Scientist: The target is a DUF86 domain-containing protein from Candidatus Peregrinibacteria: MSPSDRQTILRKLGYLQKNIDLLLAHASVSPSDLTTDPLKRSAIERLLQTAIQSVLDSSRLLVTIEDWRGLRDERDALVILTERKVIDEDLQLRMIRAKGLRNILVHEYTEVDLVQLCAHLQSDLSDLGAFAKSLALWISKHP

The starting nanobody, numbered sequentially along its chain, is: EVQLVESGGGVVQPGGSLRLSCVASRIDYILYLVAWYRQTPGNQRDWLATISLNGVTNYADSVKGRFTVSRDNAKNTVYLQMNSLRPEDTALYYCRDLDSTYWGQGTLVTVSS

Structure prediction before any mutation:
């Protein structure tokens, strides 16, 4: 991959890490806390949505740059990254679950379950960080 | 197509204990984000506790200190340990994958003096 492509991916991972840092201050909120604070709920929803979107975008970009998608290969970029050993199967599962939350936040926003949101907030931040680390490490080893 | 199945309900006296279990209907389905709920007749389901695959837990204030959610990843099973049971804990108890819309039949807990 070109130096420009590398910098583009690393910039997306930097944005992901910034979102993780902001969310860490709120990782212990309960569903009842968010019921009574709709502004905080909206901020958490947006920060999670954009963090997870950064995972999806950097995944798709790497798959495209490395030309890992064959003709008619419609598989999720996260599956292709796992096949190419960029992430392991456990991390793939965790990222696919996070993608599910992001899809609800984008497409079905009136269906957001606060128990589900808080559970993902509490479980996903370390997994999102692990994704950023795994992708950055892979890029550093494949100049 | 994957269902979570609750078990371990029964009749117990006030102050007693029960342990509920939650398993997937498919052996290859990994329990990821699992929550326990309960429901009394005429009311909505109340959230009680959540546990992640990594063992991160959260509890509703109404059950903190009395109920403990845990998991055994080797058995792919989630548990709800209920201590110091009271008549008001009488309900139908459910476990649910938080990323699913499926609700099972639940397991009945009756606390009677």
């Amino acid at each position: 991959m070109s130096p420009s492509d590398r910098q583009t991916i690393l910039r997306k991972l930097g944005y992901l890490q910034k979102n993780i840092d902001l969310l860490l201050a709120h990782a212990s909120v309960s569903p009842s806390d968010l019921t009574t604070d709709p502004l905080k709920r909206s901020a958490i929803e947006r920060l999670l949505q954009t963090a997870i979107q950064s995972v999806l975008d950097s995944s798709r970009l790497l798959v495209t740059i490395e030309d890992w998608r064959g003709l008619r290969d419609e598989r999720d970029a996260l599956v292709i990254l796992t096949e190419r050993k960029v992430i392991d199967e456990d991390l793939q599962l965790r990222m696919i679950r996070a993608k599910g939350l992001r899809n609800i936040l984008v497409h079905e926003y009136t269906e957001v379950d606060l128990v589900q949101l808080c559970a993902h907030l509490q479980s996903d931040l370390s997994d999102l960080g692990a994704f950023a680390k795994s992708l950055a490490l892979w890029i550093s080893k494949h100049p | 197509e994957v269902q979570l199945v609750e078990s371990g309900g029964g009749v117990v006296q006030p102050g007693g204990s029960l342990r509920l279990s939650c398993v997937a209907s498919r052996i290859d389905y990994i329990l990821y984000l699992v929550a326990w709920y309960r429901q009394t007749p005429g009311n909505q389901r109340d959230w009680l506790a959540t546990i992640s695959l990594n063992g991160v837990t959260n509890y509703a204030d109404s059950v903190k200190g009395r109920f403990t959610v845990s998991r055994d990843n080797a058995k792919n099973t989630v548990y709800l340990q209920m201590n110091s049971l009271r008549p008001e804990d009488t309900a139908l108890y459910y476990c649910r994958d938080l990323d699913s819309t499926y609700w099972g039949q639940g397991t009945l807990v009756t606390v009677s003096s």

Colleague: All structures and effects on binding here come from a prediction model, not from laboratory measurement.

Scientist: What does Ser52→Thr do in the binder's CDR2?

Colleague: Computed binding goes up sharply. Serine only grazes the target's Ser123, whereas threonine rests against it. The added methyl group probably fills a small gap while keeping the hydroxyl. This variant becomes the parent.

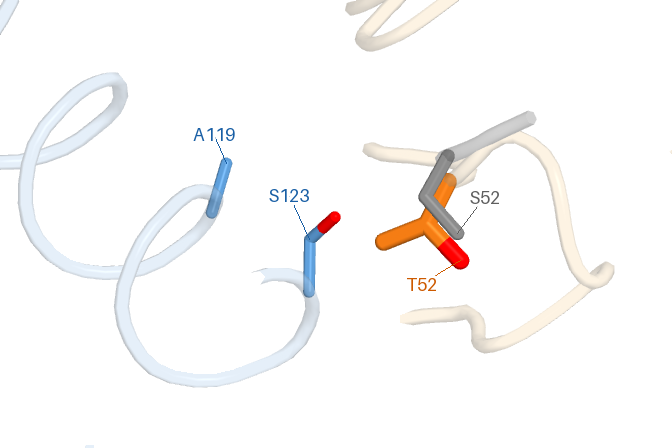
Ser52→Thr near the target's Ala119 and Ser123, with the old side chain gray, the new one orange and target residues blue. In every panel, a dashed line is a polar contact in that particular model; only those that persist from model to model count as bonds in the text.

Scientist: How about Leu33→Phe, Thr52→Gln and Leu98→Phe together?

Colleague: The calculation strongly disfavors them, and it cannot place the binder reliably. In the parent, Leu33 in CDR1 lies against the target's Ala119 and His120, Thr52 against Ser123, and Leu98 in CDR3 against Val115 and Gln116. All the replacements are larger, so crowding is plausible, though no single swap can be blamed.

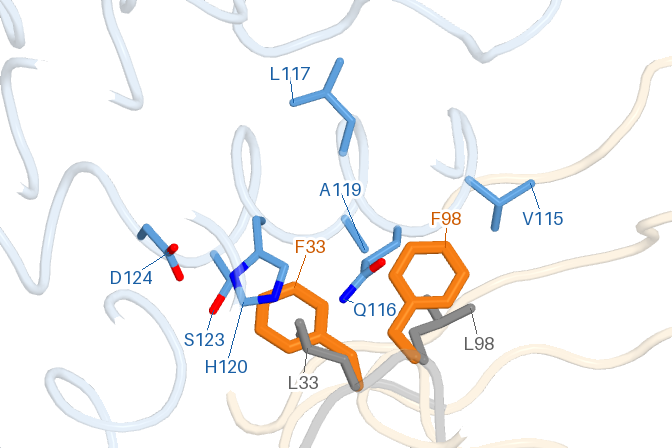
Leu98→Phe and Leu33→Phe laid onto the parent's pose, near the target's Val115, Gln116, Ala119 and His120.

Scientist: What happens with Tyr32→Arg, Leu33→Phe and Asp97→Arg?

Colleague: Computed binding goes down steeply, with no trustworthy pose. The parent's Tyr32 leans on the target's Arg94 and Arg97, and the binder's Asp97 forms a salt bridge with that same Arg97. New arginines here could be repelled, but the change at 33 may also contribute.

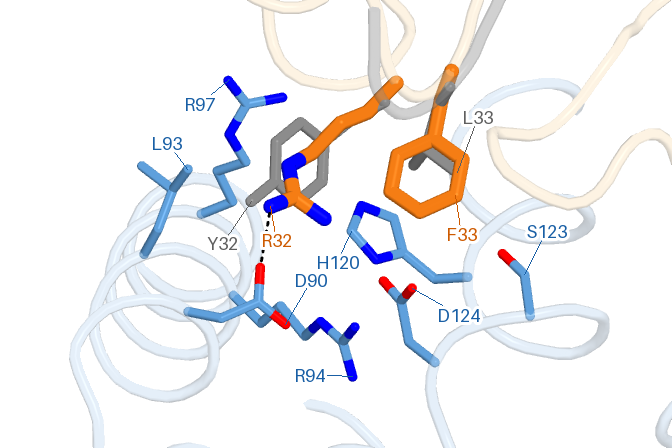
Tyr32→Arg and Leu33→Phe, with the target's Arg94, Arg97 and His120.

Scientist: And Tyr32→Glu with Leu33→Trp and Arg96→His?

Colleague: That set is heavily disfavored by the calculation, and the docking is uncertain. Glutamate might seem to suit the target's arginines, but it gives up the ring lying against them. Tryptophan is far bulkier than leucine, and histidine is a poor substitute in the salt bridge from the binder's Arg96 to the target's Asp113. Any of these could matter.

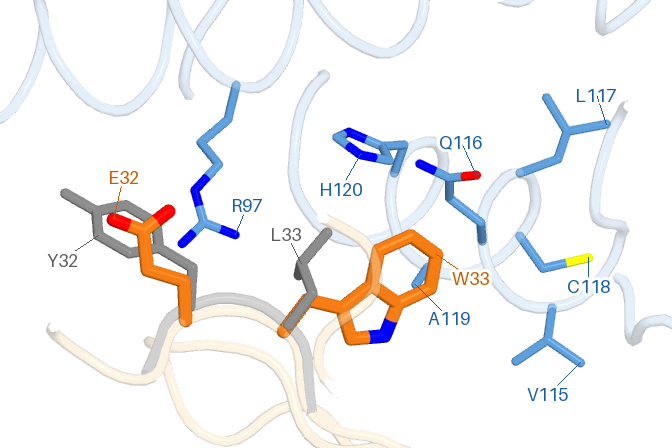
Leu33→Trp and Tyr32→Glu laid onto the parent's pose, near the target's Arg97, Ala119 and His120.

Scientist: What does Ile30→Arg do in CDR1?

Colleague: Computed binding goes up. Isoleucine only brushes the target's Arg97, while arginine's long, positively charged side chain reaches the target's Asp90 and forms a salt bridge. That may contribute, though shedding the branched isoleucine could also count. The parent now carries Thr52 and Arg30.

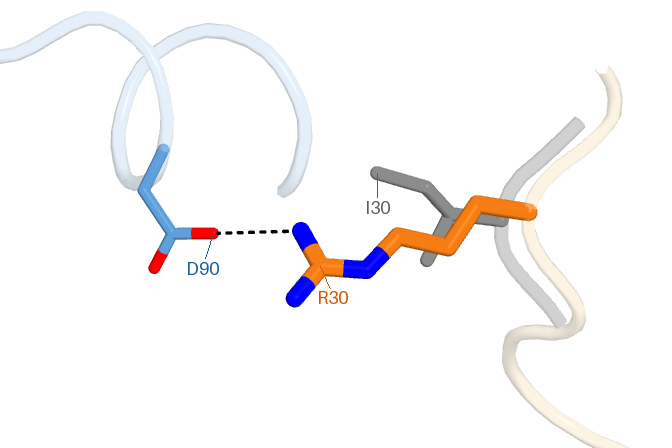
Ile30→Arg beside the target's Asp90.

Scientist: How do Leu53→Tyr, Asp97→Gly and Asp99→Glu fare?

Colleague: The calculation disfavors them by a wide margin. Position 53 trades a faint touch on the target's Arg94 for one on Asp90. Glycine loses the salt bridge to the target's Arg97. Glu99 keeps its own bridge to that arginine, but lacks Asp99's hydrogen bonds to the target's Gln116 and His120.

CDR1 gains contacts with the target's Arg97 and Asp124, while the binder's Trp47, Thr52 and Leu98 lose theirs with Pro31, Ser123 and Val115, respectively. This suggests the binder shifts when its CDR3 polar network is disturbed, although the swaps aren't separated.

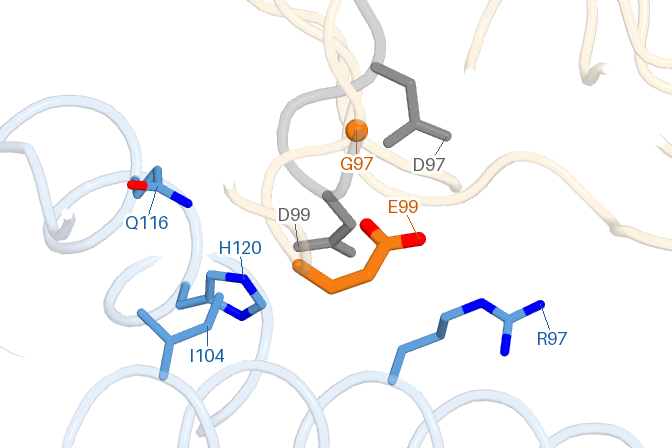
Asp99→Glu and Asp97→Gly, with the target's Arg97, Gln116 and His120.

Scientist: What about Tyr29→Phe in CDR1?

Colleague: Computed binding stays about level. Removing the hydroxyl removes a hydrogen bond to the target's Arg97, leaving only a light touch, and the binder's Asp99 no longer nestles against that arginine. The hydrogen bond seems dispensable, perhaps because the CDR3 aspartates still pair with the charge. The parent keeps tyrosine.

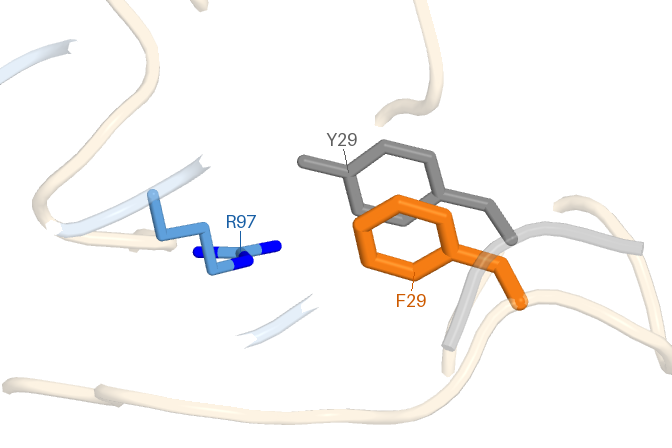
Tyr29→Phe beside the target's Arg97.

Scientist: What comes of Tyr32→Lys, Leu53→Ala and Asp99→Asn?

Colleague: Computed binding goes far down, and no dependable arrangement emerges. Leu53 has little contact to lose. Lysine, however, replaces the ring beside the target's Arg94 and Arg97 with a positive charge, and asparagine removes a negative one. Together they probably suit this basic patch poorly.

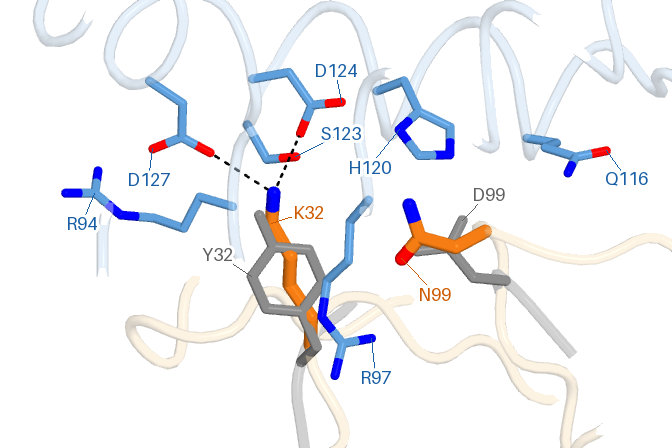
Tyr32→Lys and Asp99→Asn, with the target's Arg94, Arg97, Gln116 and His120.

Scientist: And Leu98→Phe by itself?

Colleague: It is strongly disfavored by the calculation, which finds no convincing pose. Leu98 fits against the target's Val115 and Gln116, and its backbone hydrogen-bonds to Gln116. Phenylalanine is also hydrophobic, so the trouble is probably its size or flat shape. This swap could account for the earlier loss in combination, without clearing its companions.

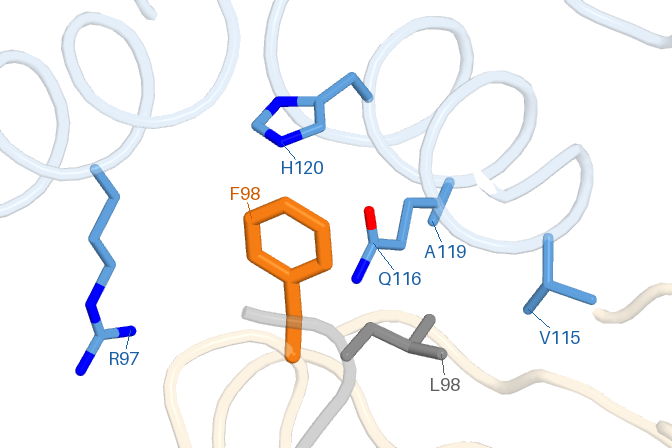
Leu98→Phe near the target's Val115, Gln116, Ala119 and His120.

Scientist: What does Thr52→His do?

Colleague: Computed binding goes down a long way. Histidine still sits against the target's Ser123, but hydrogen bonds vanish between the binder's Tyr29 and the target's Arg97, and between the binder's Asp99 and the target's Gln116. The salt bridge from the binder's Asp97 goes too. The larger ring may push the binder out of register, so keeping a local contact isn't enough.

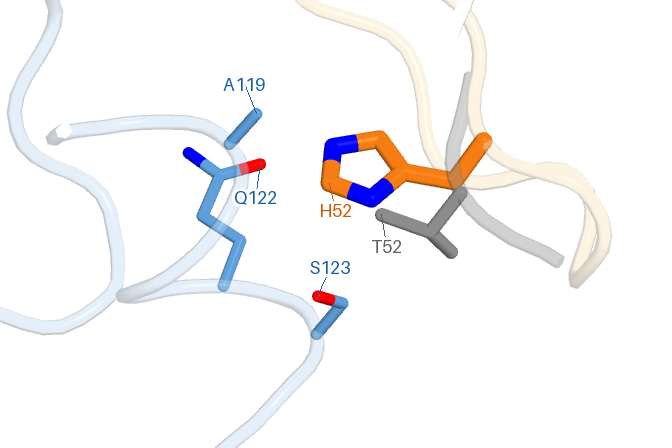
Thr52→His near the target's Ala119, Gln122 and Ser123.

Scientist: How does Asp99→Asn fare alone?

Colleague: The calculation weighs heavily against it. Asparagine stays against the target's Arg97 and hydrogen-bonds to its backbone, but the salt bridge and the bonds to Gln116 and His120 disappear. The binder's Tyr29 and Arg30 gain contacts with Arg97, and its Tyr37 with Asp113. Meanwhile Arg30 loses the target's Asp90, Trp47 loses Pro31, and Thr52 loses Ser123.

Asparagine is nearly aspartate's size, so charge and hydrogen-bonding pattern appear decisive. The earlier glutamate variant hints that length matters as well.

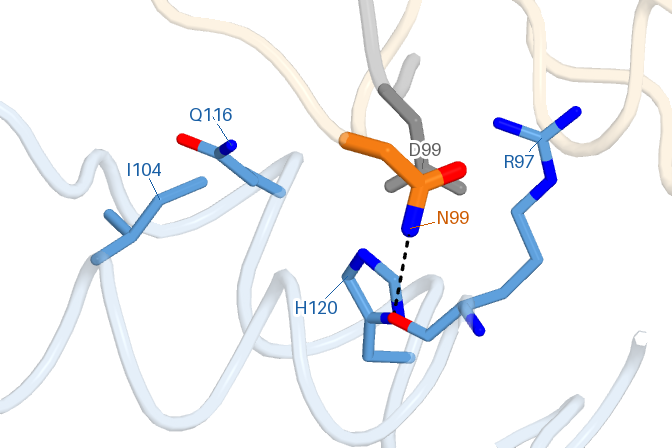
Asp99→Asn, with the target's Arg97, Gln116 and His120.

Scientist: What about Tyr32→Phe, Leu33→Ser and Val56→Ala?

Colleague: Computed binding goes down drastically, leaving the binder's placement unresolved. Phenylalanine retains the ring that meets the target's Arg94 and Arg97, though not the hydroxyl. Serine and alanine shorten side chains that cover the target's Ala119, His120 and, for Val56 in CDR2, Gln122. Lost nonpolar contact is a reasonable guess, but the individual effects are unknown.

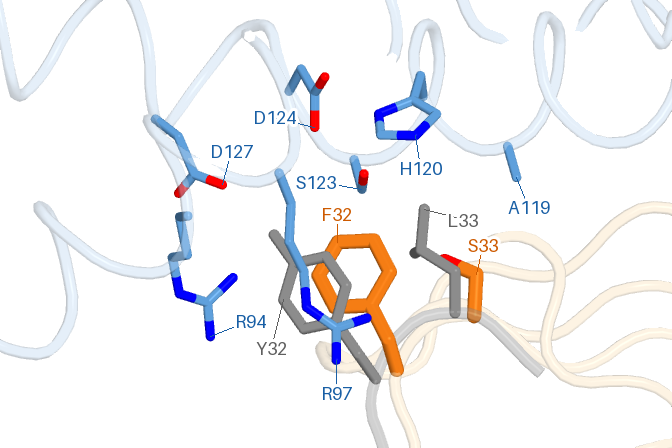
Tyr32→Phe and Leu33→Ser, with the target's Arg94, Arg97, Ala119 and His120.

Scientist: And Leu98→His?

Colleague: It is sharply disfavored by the calculation, again without a credible pose. Like phenylalanine, histidine puts a flat ring where leucine meets the target's Val115 and Gln116. With both a polar and a nonpolar ring faring badly, the site seems to prefer leucine's branched aliphatic shape.

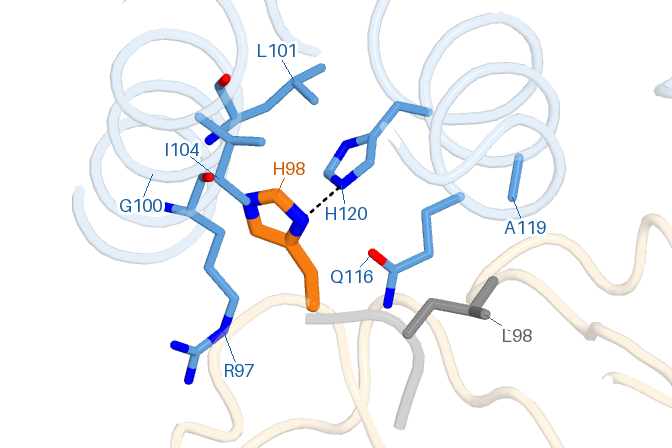
Leu98→His near the target's Arg97, Gln116, Ala119 and His120.

Scientist: What happens with Tyr29→Phe, Asn58→Gln and Ser100→Thr?

Colleague: The calculation favors this variant. In CDR2, Asn58 hydrogen-bonds to the backbone of the target's Val29. The longer glutamine bonds to the backbones of both Ser28 and Val29, and lies against the target's Ser30 and Gln122. Phe29 again gives up tyrosine's hydrogen bond, and position 100 in CDR3 makes no lasting contact either way. The binder's Arg30 gains a backbone hydrogen bond to the target's Arg97.

Glutamine's reach is the likeliest explanation, since Tyr29→Phe alone is neutral, but it isn't isolated. All three swaps enter the parent.

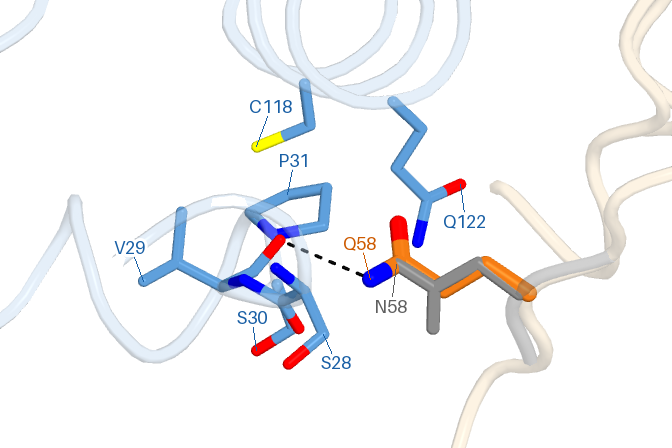
Asn58→Gln near the target's Ser28, Val29, Ser30 and Gln122.

Scientist: How does Tyr32→Pro do?

Colleague: Computed binding goes down. Tyrosine spreads against the target's Arg94 and Arg97, whereas proline only skims Arg97. The backbone hydrogen bond from the binder's Arg30 is also lost. Proline offers no aromatic face to the arginines, and its constrained backbone may reshape CDR1.

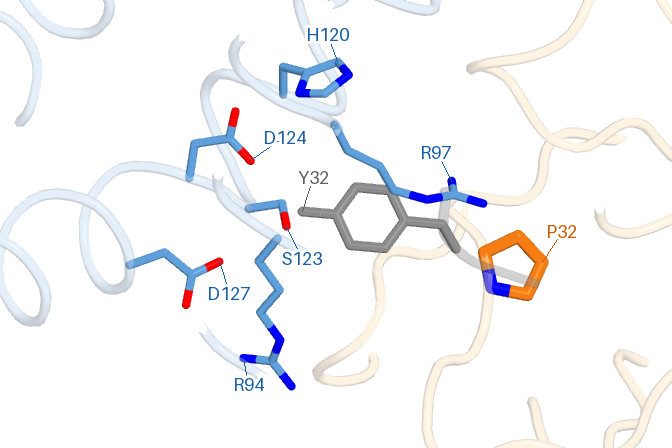
Tyr32→Pro near the target's Arg94 and Arg97.

Scientist: And Arg30→Leu?

Colleague: Computed binding is essentially unchanged. Leucine loses the salt bridge to the target's Asp90 but keeps the backbone hydrogen bond to its Arg97. So the bridge appears optional in this parent, and the contacts don't fully explain arginine's earlier advantage over isoleucine. Arginine and leucine both lack isoleucine's branch next to the backbone, which might matter. The parent keeps Arg30.

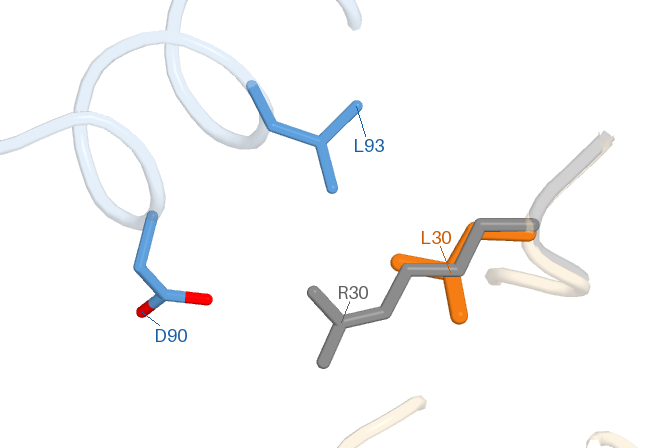
Arg30→Leu near the target's Asp90 and Leu93.

Scientist: Which design comes out best overall?

Colleague: The one carrying Tyr29→Phe, Ile30→Arg, Ser52→Thr, Asn58→Gln and Ser100→Thr. Its computed binding is far above the start's, and its interface is predicted with confidence: EVQLVESGGGVVQPGGSLRLSCVASRIDFRLYLVAWYRQTPGNQRDWLATITLNGVTQYADSVKGRFTVSRDNAKNTVYLQMNSLRPEDTALYYCRDLDTTYWGQGTLVTVSS

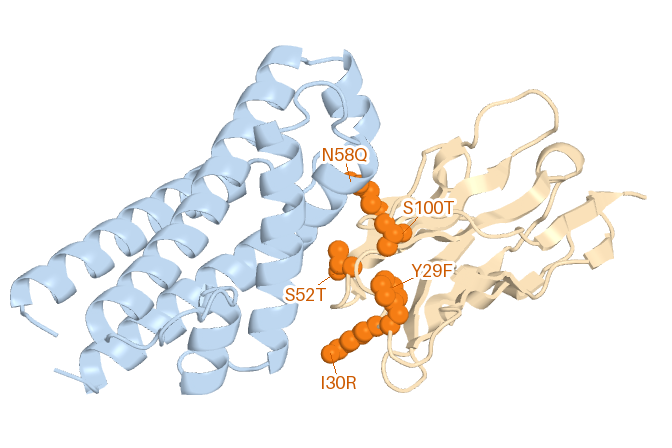
The whole final complex, with the target pale blue, the binder pale orange and side chains that differ from the start as orange spheres.

Scientist: So what does this target want from a binder?

Colleague: The predictions favor negative charge around the target's Arg97, supplied by the binder's Asp97 and Asp99, with Asp99 also bonding to Gln116 and His120. They favor tyrosine at binder position 32 against the target's Arg94 and Arg97, and leucines at 33 and 98 along its helix from Val115 to His120. A compact threonine at 52 suits the target's Ser123, and glutamine at 58 appears to suit the loop around its Val29.

The favored design also retains the binder's Trp47, in the framework, against the target's Pro31 and Val115, Asn54 bonded to Arg94, and Arg96 paired with Asp113, though none is varied alone. Binder positions 29 and 30 are more forgiving, accepting tyrosine or phenylalanine and arginine or leucine, respectively.

The predictions argue against rings at binder position 98, histidine at 52, proline at 32 and neutralizing Asp99. Less certainly, because the evidence comes from combined swaps, they discourage resizing Leu33 or putting positive charge at 32 or 97, facing the target's arginines.